Changing an antibody against a ferritin-like diiron protein

The target is a ferritin-like diiron domain-containing protein from Heliobacteriaceae: MVRTKENILKALVYEQAAYYNYRKFAEEAKKEGLPEVVEVFQELAGQELEHKNKLLSQLKKLVPPDLTRGKRRLSVIPGPNNS

The starting antibody Fv, numbered sequentially along each chain: VH: EVQLVQSGAEVKKPGSSVKVSCKASGGTSIVYAISWVRQAPGQGLEWMGGIYPLVGYTNYAQKFQGRVTITADESTSTAYMELSSLRSEDTAVYYCARSDIDLDDHVSWGQGTLVTVSS VL: NFMLTQPHSVSESPGKTVTISCTRSSGSILFDPVYWYQQRPGSAPTTVIYRDTDRASGVPDRFSGSIDSSSNSASLTISGLKTEDEADYYCQSYDNVNLREVFGGGTKLTVL

Computed backbone of the complex, before any changes:
């Protein structure tokens, strides 16, 4: 469905922005000497990265294989629990 | 790095259409946007619209809705922008830009294509 | 939906620091990424800062980007100003919901 692919794309862009925002917030908390808050923001960033990777995987399944050109292995973006 | 090469300059008459191409080479991103941005003489950058080729999603600035069509051919790594019903105020340099969404949101620019509309 | 407002021009002497502002008219600038582009006369734009603060490859560390949520603005700061920095500078942000792009009006930097 065209709408579902568009919604996955929009969600993916949102998750990417959220990932970087949490990383930015963690850096600010580090400058302010708030280590427990730093850990919370780093954990949230990892969760958003996992969300992005799930969406990316689903998007790749919904498009024809020849559109993923280069035959490169598009790995998930590493998160805290990504092994 | 992604390299973007655009088609050559064009001279057009009012009322006609122009189609500018933007061919990408290099790069490893699968999910990316191609944006079209123009710059009239002595003016700033003006976003016209863009496409996400993997899913075919397009969006256009309201000012150009109905006159602009943006397409992409993934098999040739080429995006196109077609502007119809040309007027003299459409004289500008037309740029494409590519943002790699599934990587680090890196943005690369094409060299620009001068389109001159004269009567 | 929103506008990005930049000063029309700024000037400063070599070796000094200049700051170019980019103010968002509605919605929070904090949650949509801001890019900065440099355009020398007769050339295509090139990316200086992506995603608020990250320098593009090859950009000197005297260029820096920042966000101020209280004024709803982004800033490009150039320290140790050189004559080669003379250019037009544009900020850009996104409407991530509708995947639309918005450019600031541009700022001409003169190095005197």
């Amino acid at each position: 469905m065209v709408r579902t692919k568009e919604n996955i794309l929009k969600a993916l862009v949102y998750e990417q922005a959220a990932y970087y925002n949490y990383r930015k917030f963690a850096e600010e908390a580090k400058k302010e000497g708030l280590p427990e808050v730093v850990e919370v923001f780093q954990e949230l960033a990892g969760q958003e990265l996992e969300h992005k990777n799930k969406l990316l995987s689903q998007l790749k399944k919904l498009v024809p294989p020849d559109l993923t050109r280069g035959k490169r292995r598009l790995s998930v973006i590493p998160g805290p629990n990504n092994s | 790095e992604v390299q973007l090469v655009q088609s050559g300059a064009e001279v057009k008459k009012p009322g006609s259409s122009v189609k500018v191409s933007c061919k990408a080479s290099g790069g490893t991103s699968i999910v990316y946007a191609i944006s079209w941005v123009r710059q009239a003489p002595g003016q700033g950058l003006e976003w016209m619209g863009g496409i996400y080729p993997l899913v075919g999603y397009t969006n256009y600035a309201q000012k150009f809705q109905g006159r602009v069509t943006i397409t992409a051919d993934e098999s040739t790594s080429t995006a196109y922008m077609e502007l119809s019903s040309l007027r003299s105020e459409d004289t500008a340099v037309y740029y494409c830009a590519r943002s790699d969404i599934d990587l680090d949101d890196h943005v690369s620019w094409g060299q620009g294509t001068l389109v001159t509309v004269s009567s | 939906n929103f506008m990005l407002t930049q000063p029309h021009s700024v000037s400063e002497s070599p070796g000094k620091t200049v700051t170019i502002s980019c103010t968002r008219s509605s919605g929070s600038i904090l949650f949509d990424p801001v890019y900065w582009y440099q355009q020398r006369p007769g050339s295509a734009p090139t990316t200086v800062i992506y995603r608020d603060t990250d320098r593009a490859s090859g950009v000197p560390d005297r260029f820096s980007g920042s966000i101020d949520s209280s004024s709803n603005s982004a800033s490009l700061t150039i320290s140790g100003l050189k004559t080669e920095d003379e250019a037009d500078y544009y900020c850009q942000s996104y409407d991530n919901v509708n995947l639309r792009e918005v450019f600031g009006g541009g700022t001409k930097l003169t190095v005197l």

Nothing here is measured in an assay; all structures and effects on binding are a model's predictions.

Q: What does heavy T28W + D105L do to the starting design?

A: It leaves predicted binding about the same, so the starting design remains the current lead. Heavy Thr28 only grazes target Arg72, and the larger tryptophan likewise just brushes target residues such as Leu67 and Arg69. Heavy Leu105 gives up the aspartate's contact with target Gln16. The antibody shifts, bringing heavy Ile30 against target Lys60 while heavy Leu54 and Asp102 lose their packing.

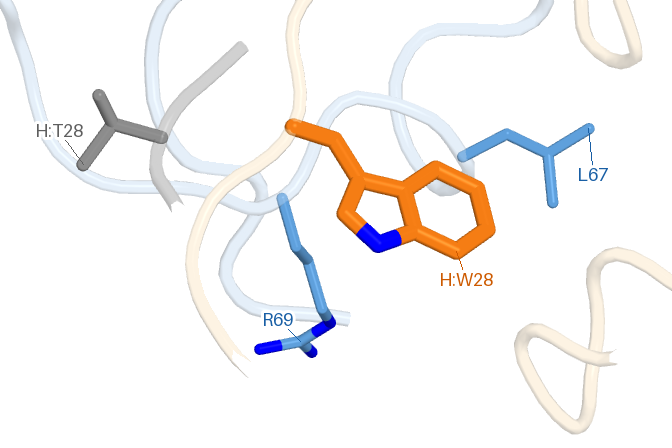
Heavy T28W near target Leu67 and Arg69, with the old binder laid onto the new pose (old side chain gray, new orange, target residues blue). The close-ups each come from a single predicted structure, whose polar contacts are dashed; the text goes by what most predictions agree on, which may be fewer bonds.

Q: How does heavy Y57S + I101L with light L30D + R51E fare?

A: It is predicted to weaken binding greatly and is dropped. In the current lead, heavy Tyr57 lies against target Glu6, Leu9 and Lys10, light Leu30 against target Phe25, and light Arg51 against target Tyr20, while heavy Ile101 makes only glancing contact. The mutant cannot be placed reliably. Shrinking an aromatic side chain and putting acids beside target rings are plausible causes, but cannot be separated.

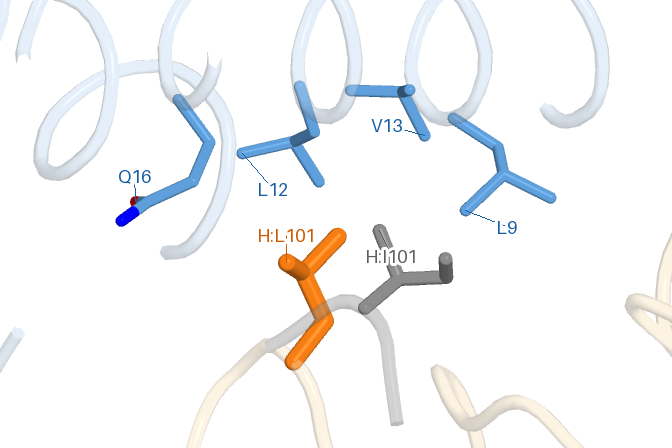
Heavy I101L with target Leu9, Leu12, Val13 and Gln16.

Q: What about heavy L54V + Y57F + S99R + D102E?

A: This mutant is predicted to strengthen binding and becomes the current lead. Heavy Glu102 keeps the aspartate's packing against target Leu56 and, being a carbon longer, reaches target Lys60 for a salt bridge. Heavy Ile30 also settles against that lysine. Heavy Phe57 retains the tyrosine's partners, heavy Val54 keeps target Val63 but loses Leu59, and heavy 99 has no lasting contact before or after. Heavy Val55 leaves target Leu9, and the backbone of heavy Leu103 loses its hydrogen bond to target Gln16. The salt bridge may outweigh these losses, though no change is isolated.

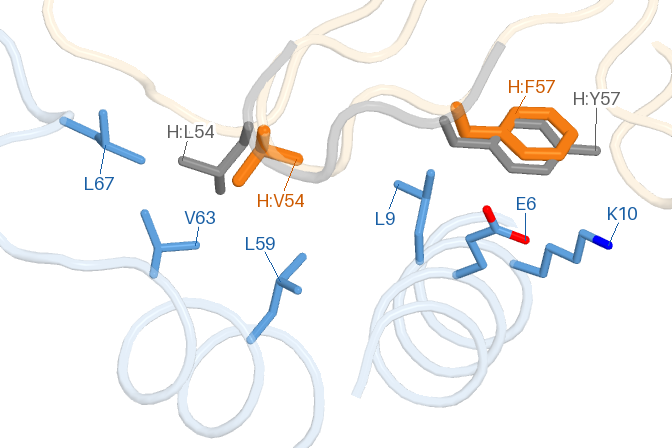
Heavy Y57F and L54V with target Glu6, Leu9, Lys10, Leu59, Val63 and Leu67.

Q: Where does heavy L103I with light F31L take us?

A: Predicted binding hardly moves, and neither change is kept. Heavy 103 goes from no stable contact to skimming target Gln16 and Lys52. Light Phe31 only brushes the target, whereas leucine there forms a backbone hydrogen bond to target Asn21, with no evident benefit.

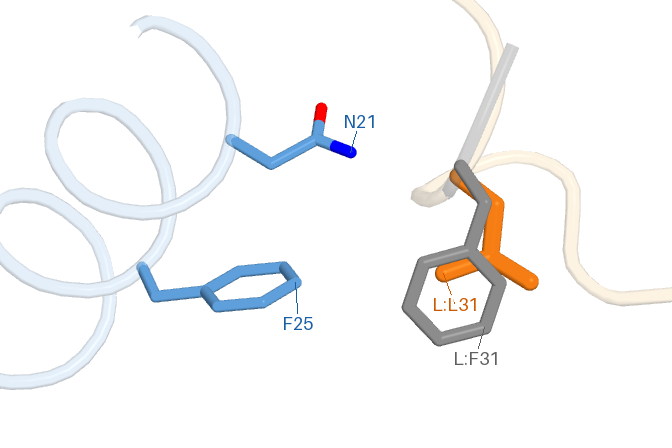
Light F31L beside target Asn21 and Phe25.

Q: What follows from heavy V31I + Y52I with light F31N + V97L?

A: The set is predicted to weaken binding sharply, so the current lead stands. Heavy Ile31 adds target Leu59 to the valine's Leu56, heavy Ile52 still meets target Leu9, and light Leu97 newly reaches target Lys10 and Tyr14. However, light 31 loses its faint contacts, heavy Phe57 and light Leu99 leave target Lys10, and heavy Asp105 loses a hydrogen bond to target Gln16. The new packing may come at the expense of the surrounding fit.

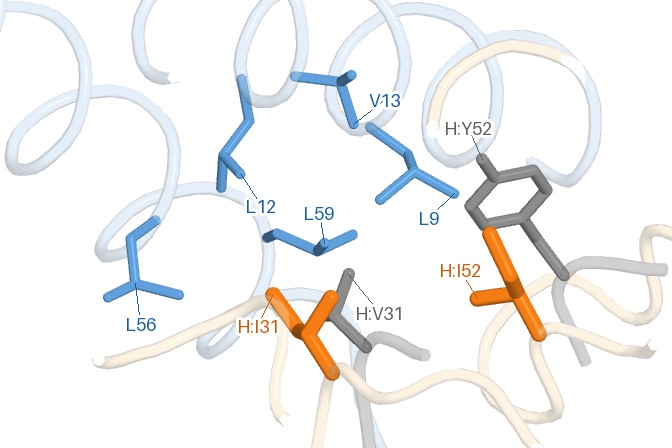
Heavy V31I and Y52I with target Leu9, Leu12, Val13, Leu56 and Leu59.

Q: And heavy E102V with light F31H?

A: This pair is predicted to weaken binding and is set aside. Heavy Val102 still touches target Leu56 but has no charge to pair with Lys60. Light His31 gains the backbone hydrogen bond to target Asn21 seen earlier with leucine. The missing salt bridge is the likelier cause, although the histidine may contribute.

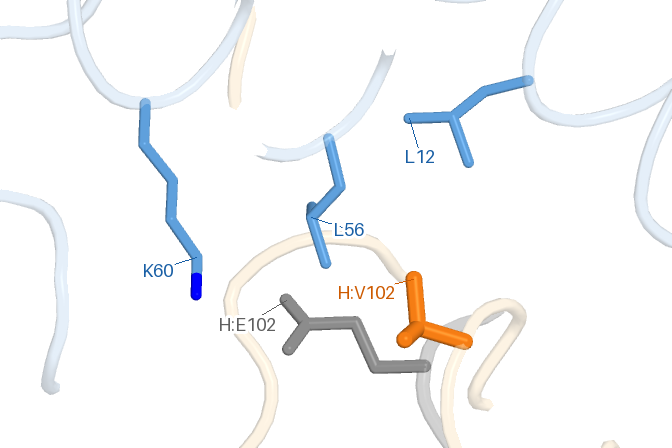
Heavy E102V with target Leu12, Leu56 and Lys60.

Q: What happens with heavy F57Y and light L99I?

A: Binding is predicted to stay level, and the current lead holds. Either ring at heavy 57 covers target Glu6, Leu9 and Lys10, suggesting that the hydroxyl matters little. Light Ile99 keeps the leucine's contact with target Val13 but loses Lys10, while light Phe31 picks up a backbone hydrogen bond to target Asn21.

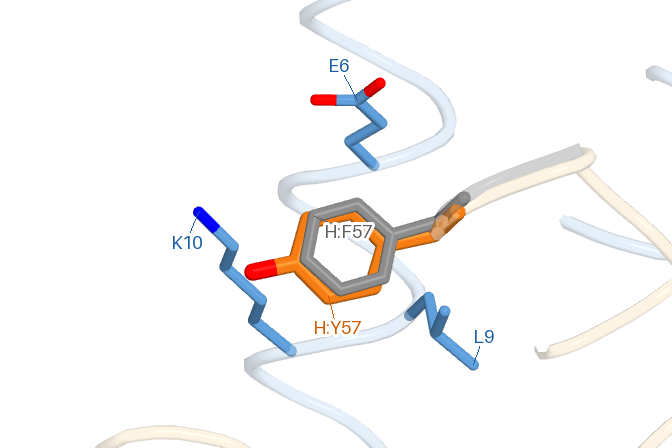
Heavy F57Y with target Glu6, Leu9 and Lys10.

Q: How about heavy Y32E + V54I + E102Y with light R51Y?

A: These changes are predicted to weaken binding substantially and are discarded. Heavy Glu32 loses the tyrosine's hydrogen bond and packing with target Arg69. Heavy Tyr102 spreads across target Leu12, Gln16, Lys52, Leu56 and Ile77 but forfeits the bridge to Lys60. Heavy Ile54 stays on target Val63. Light Tyr51 keeps target Tyr20, adds Gln16 and removes a positive charge near target Arg23. The antibody also shifts, and the extra hydrophobic contact apparently cannot make up for the lost polar pairings.

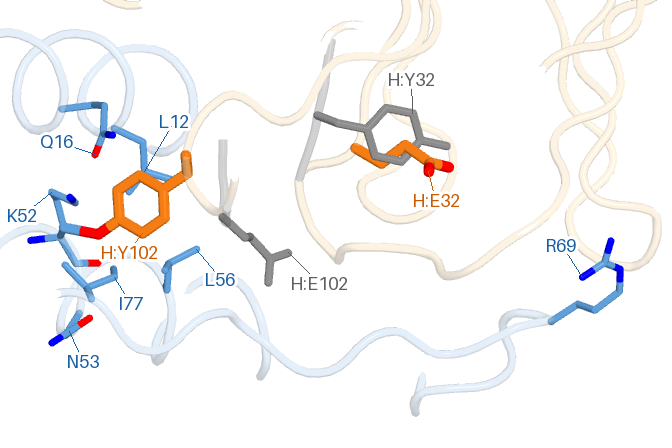
Heavy E102Y and Y32E with target residues including Leu12, Gln16, Lys52, Leu56 and Arg69.

Q: What would you expect of light P33N + L99M?

A: It is predicted to strengthen binding, and both changes join the current lead. Light Pro33 merely grazes target Ala17, whereas asparagine rests against target Tyr20 and hydrogen-bonds to Lys24, which a proline side chain cannot do. Flexible light Met99 adds target Leu9 to the leucine's Lys10 and Val13. Heavy Val55 also regains target Leu9, and light Ser69, in the framework, hydrogen-bonds to target Glu28. Either change, or both, could be responsible.

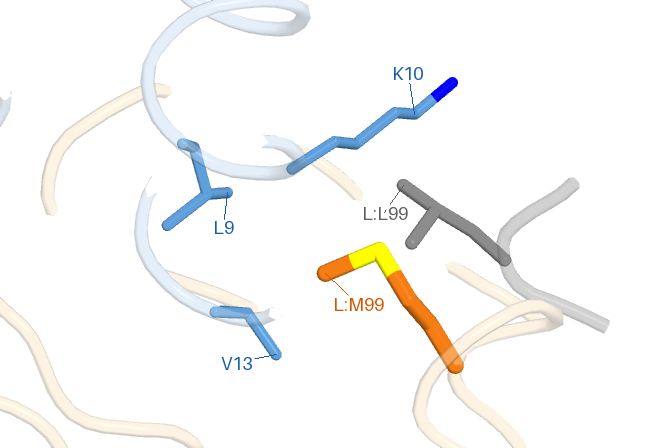
Light L99M with target Leu9, Lys10 and Val13.

Q: What comes of light L30M + F31S?

A: Predicted binding is essentially unchanged, so neither is adopted. Light Met30 reproduces the leucine's packing against target Lys24, Phe25 and Glu28, along with its backbone hydrogen bond to Lys24. Light Ser31 trades ring contact with target Phe25 for a backbone hydrogen bond to Asn21, seemingly an even exchange.

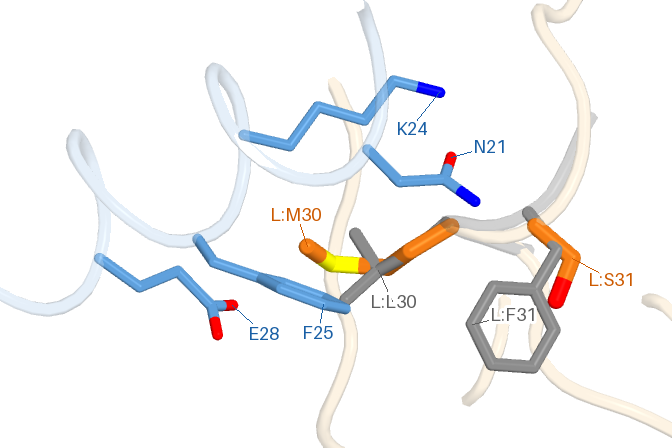
Light L30M and F31S with target Asn21, Lys24, Phe25 and Glu28.

Q: How does heavy Y52V + E102Y compare?

A: It is predicted to weaken binding severely and is not kept. In the current lead, heavy Tyr52 sits against target Leu9, while heavy Glu102 contacts target Leu56, bridges to Lys60 and makes a backbone hydrogen bond to Lys52. No dependable bound arrangement emerges for the mutant. Losing the ring, the charge or both may be the reason.

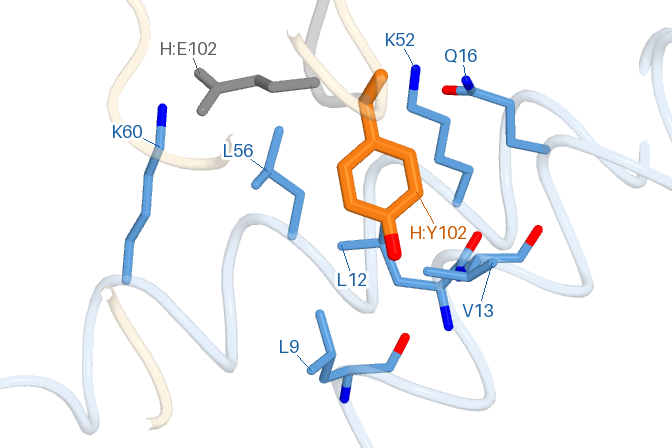
Heavy E102Y, laid onto the earlier design's pose, with target residues including Leu12, Gln16, Lys52, Leu56 and Lys60.

Q: What is the effect of heavy A33L with light F31L?

A: Together they are predicted to strengthen binding, and this mutant becomes the current lead. The contacts do not explain why. Heavy 33 has no persistent target contact as either residue, light Leu31 only skims target Phe25 where phenylalanine packs against it, and light Met99 loses target Val13. Heavy Leu33 might support the neighbouring loops, but that is conjecture.

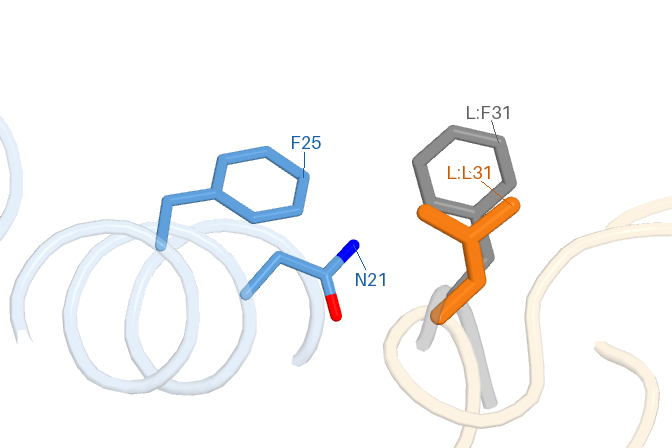
Light F31L with target Asn21 and Phe25.

Q: What does heavy I30Q + V54M + V55T + E102Q do?

A: It is predicted to weaken binding greatly, leaving the current lead in place. Before the changes, heavy Ile30 meets target Lys60 and Thr68, heavy Val54 meets target Leu59, and heavy Val55 meets target Lys5 and Leu9. The mutant's placement is too uncertain to read contacts from. Making heavy 30 and 55 polar while neutralising heavy 102 plausibly undermines both the packing and the bridge to target Lys60.

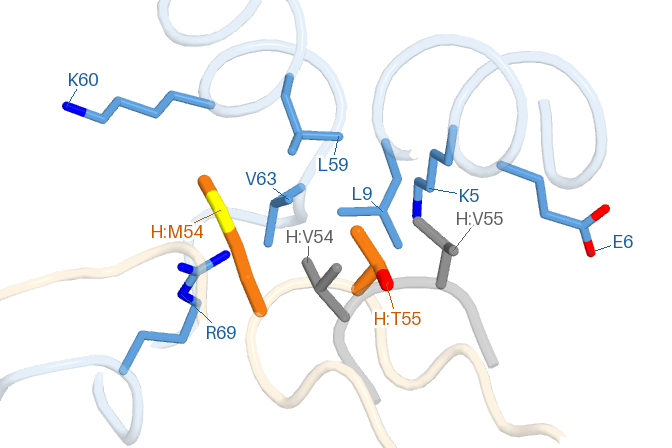
Heavy V54M and V55T with target residues including Lys5, Leu9, Leu59, Lys60 and Val63.

Q: And heavy V31M with light L31Q?

A: The pair is predicted to weaken binding and is dropped. Heavy Val31 rests on target Leu12, while methionine also reaches Leu9, Leu56 and Leu59. The antibody shifts, and heavy Val54 moves from target Leu59 to Val63. Light Gln31 retains only a faint touch on target Asn21. The longer heavy side chain may displace a fit that is already snug.

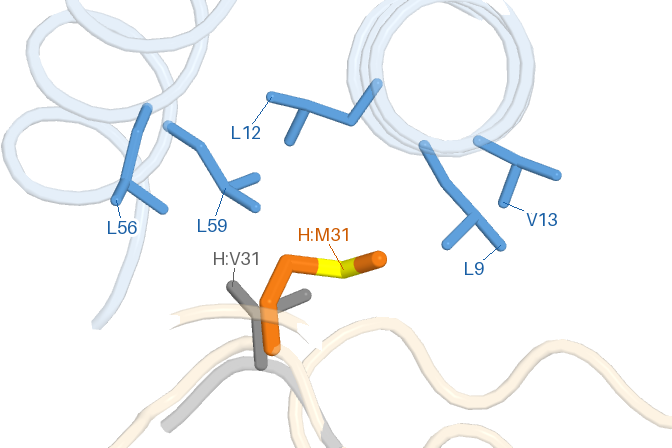
Heavy V31M with target Leu9, Leu12, Val13, Leu56 and Leu59.

Q: What happens with heavy V54L and light L31F?

A: Restoring these starting residues is predicted to weaken binding, so neither is kept. Heavy Leu54 adds target Val63 to Leu59, and light Phe31 gains packing on target Phe25 and a backbone hydrogen bond to Asn21. Yet the antibody moves: heavy Val31 swaps target Leu12 for Leu56, and heavy Ile101 loses its backbone hydrogen bond to target Gln16. The local gains seem to cost more elsewhere.

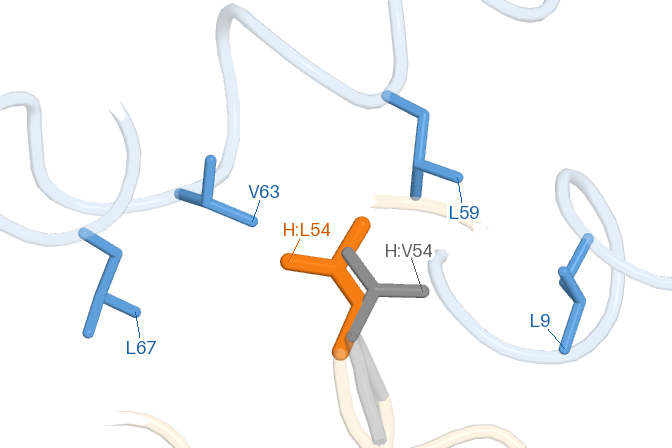
Heavy V54L with target Leu9, Leu59, Val63 and Leu67.

The best design carries heavy A33L + L54V + Y57F + S99R + D102E and light F31L + P33N + L99M. Its interface is confidently modelled, and it is predicted to bind far more strongly than the start: VH: EVQLVQSGAEVKKPGSSVKVSCKASGGTSIVYLISWVRQAPGQGLEWMGGIYPVVGFTNYAQKFQGRVTITADESTSTAYMELSSLRSEDTAVYYCARRDIELDDHVSWGQGTLVTVSS VL: NFMLTQPHSVSESPGKTVTISCTRSSGSILLDNVYWYQQRPGSAPTTVIYRDTDRASGVPDRFSGSIDSSSNSASLTISGLKTEDEADYYCQSYDNVNMREVFGGGTKLTVL

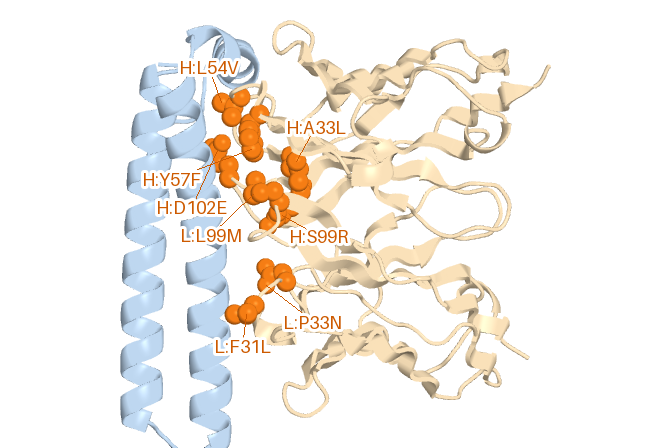
The final complex, with the target pale blue, the binder pale orange and side chains that differ from the start as orange spheres.

What, then, does this target want? The predictions favor hydrophobic packing along its helices, combined with polar partners for its lysines. On the heavy chain, that means aromatic rings at 52 and 57 around target Leu9, and compact aliphatic residues at 30, 31, 54 and 55. They also favor glutamate at heavy 102, reaching target Lys60: every mutant that replaces it fares worse, though always alongside other changes. Heavy Asp105 and the backbone of heavy Ile101 hydrogen-bond to target Gln16.

On the light chain, the predictions favor leucine or methionine at 30 against target Phe25, Asn33 and Asp52 facing target Lys24, and Arg51 against target Tyr20. Light Leu31, light Met99 and heavy Leu33 belong to the favored combination, but their individual roles are unclear.

The predictions argue against removing the rings at heavy 52 and 57, losing the acid at heavy 102, enlarging heavy 31 or making the hydrophobic contacts polar. Extra contacts from a bulkier side chain are no guarantee of stronger predicted binding, especially when they move the rest of the antibody.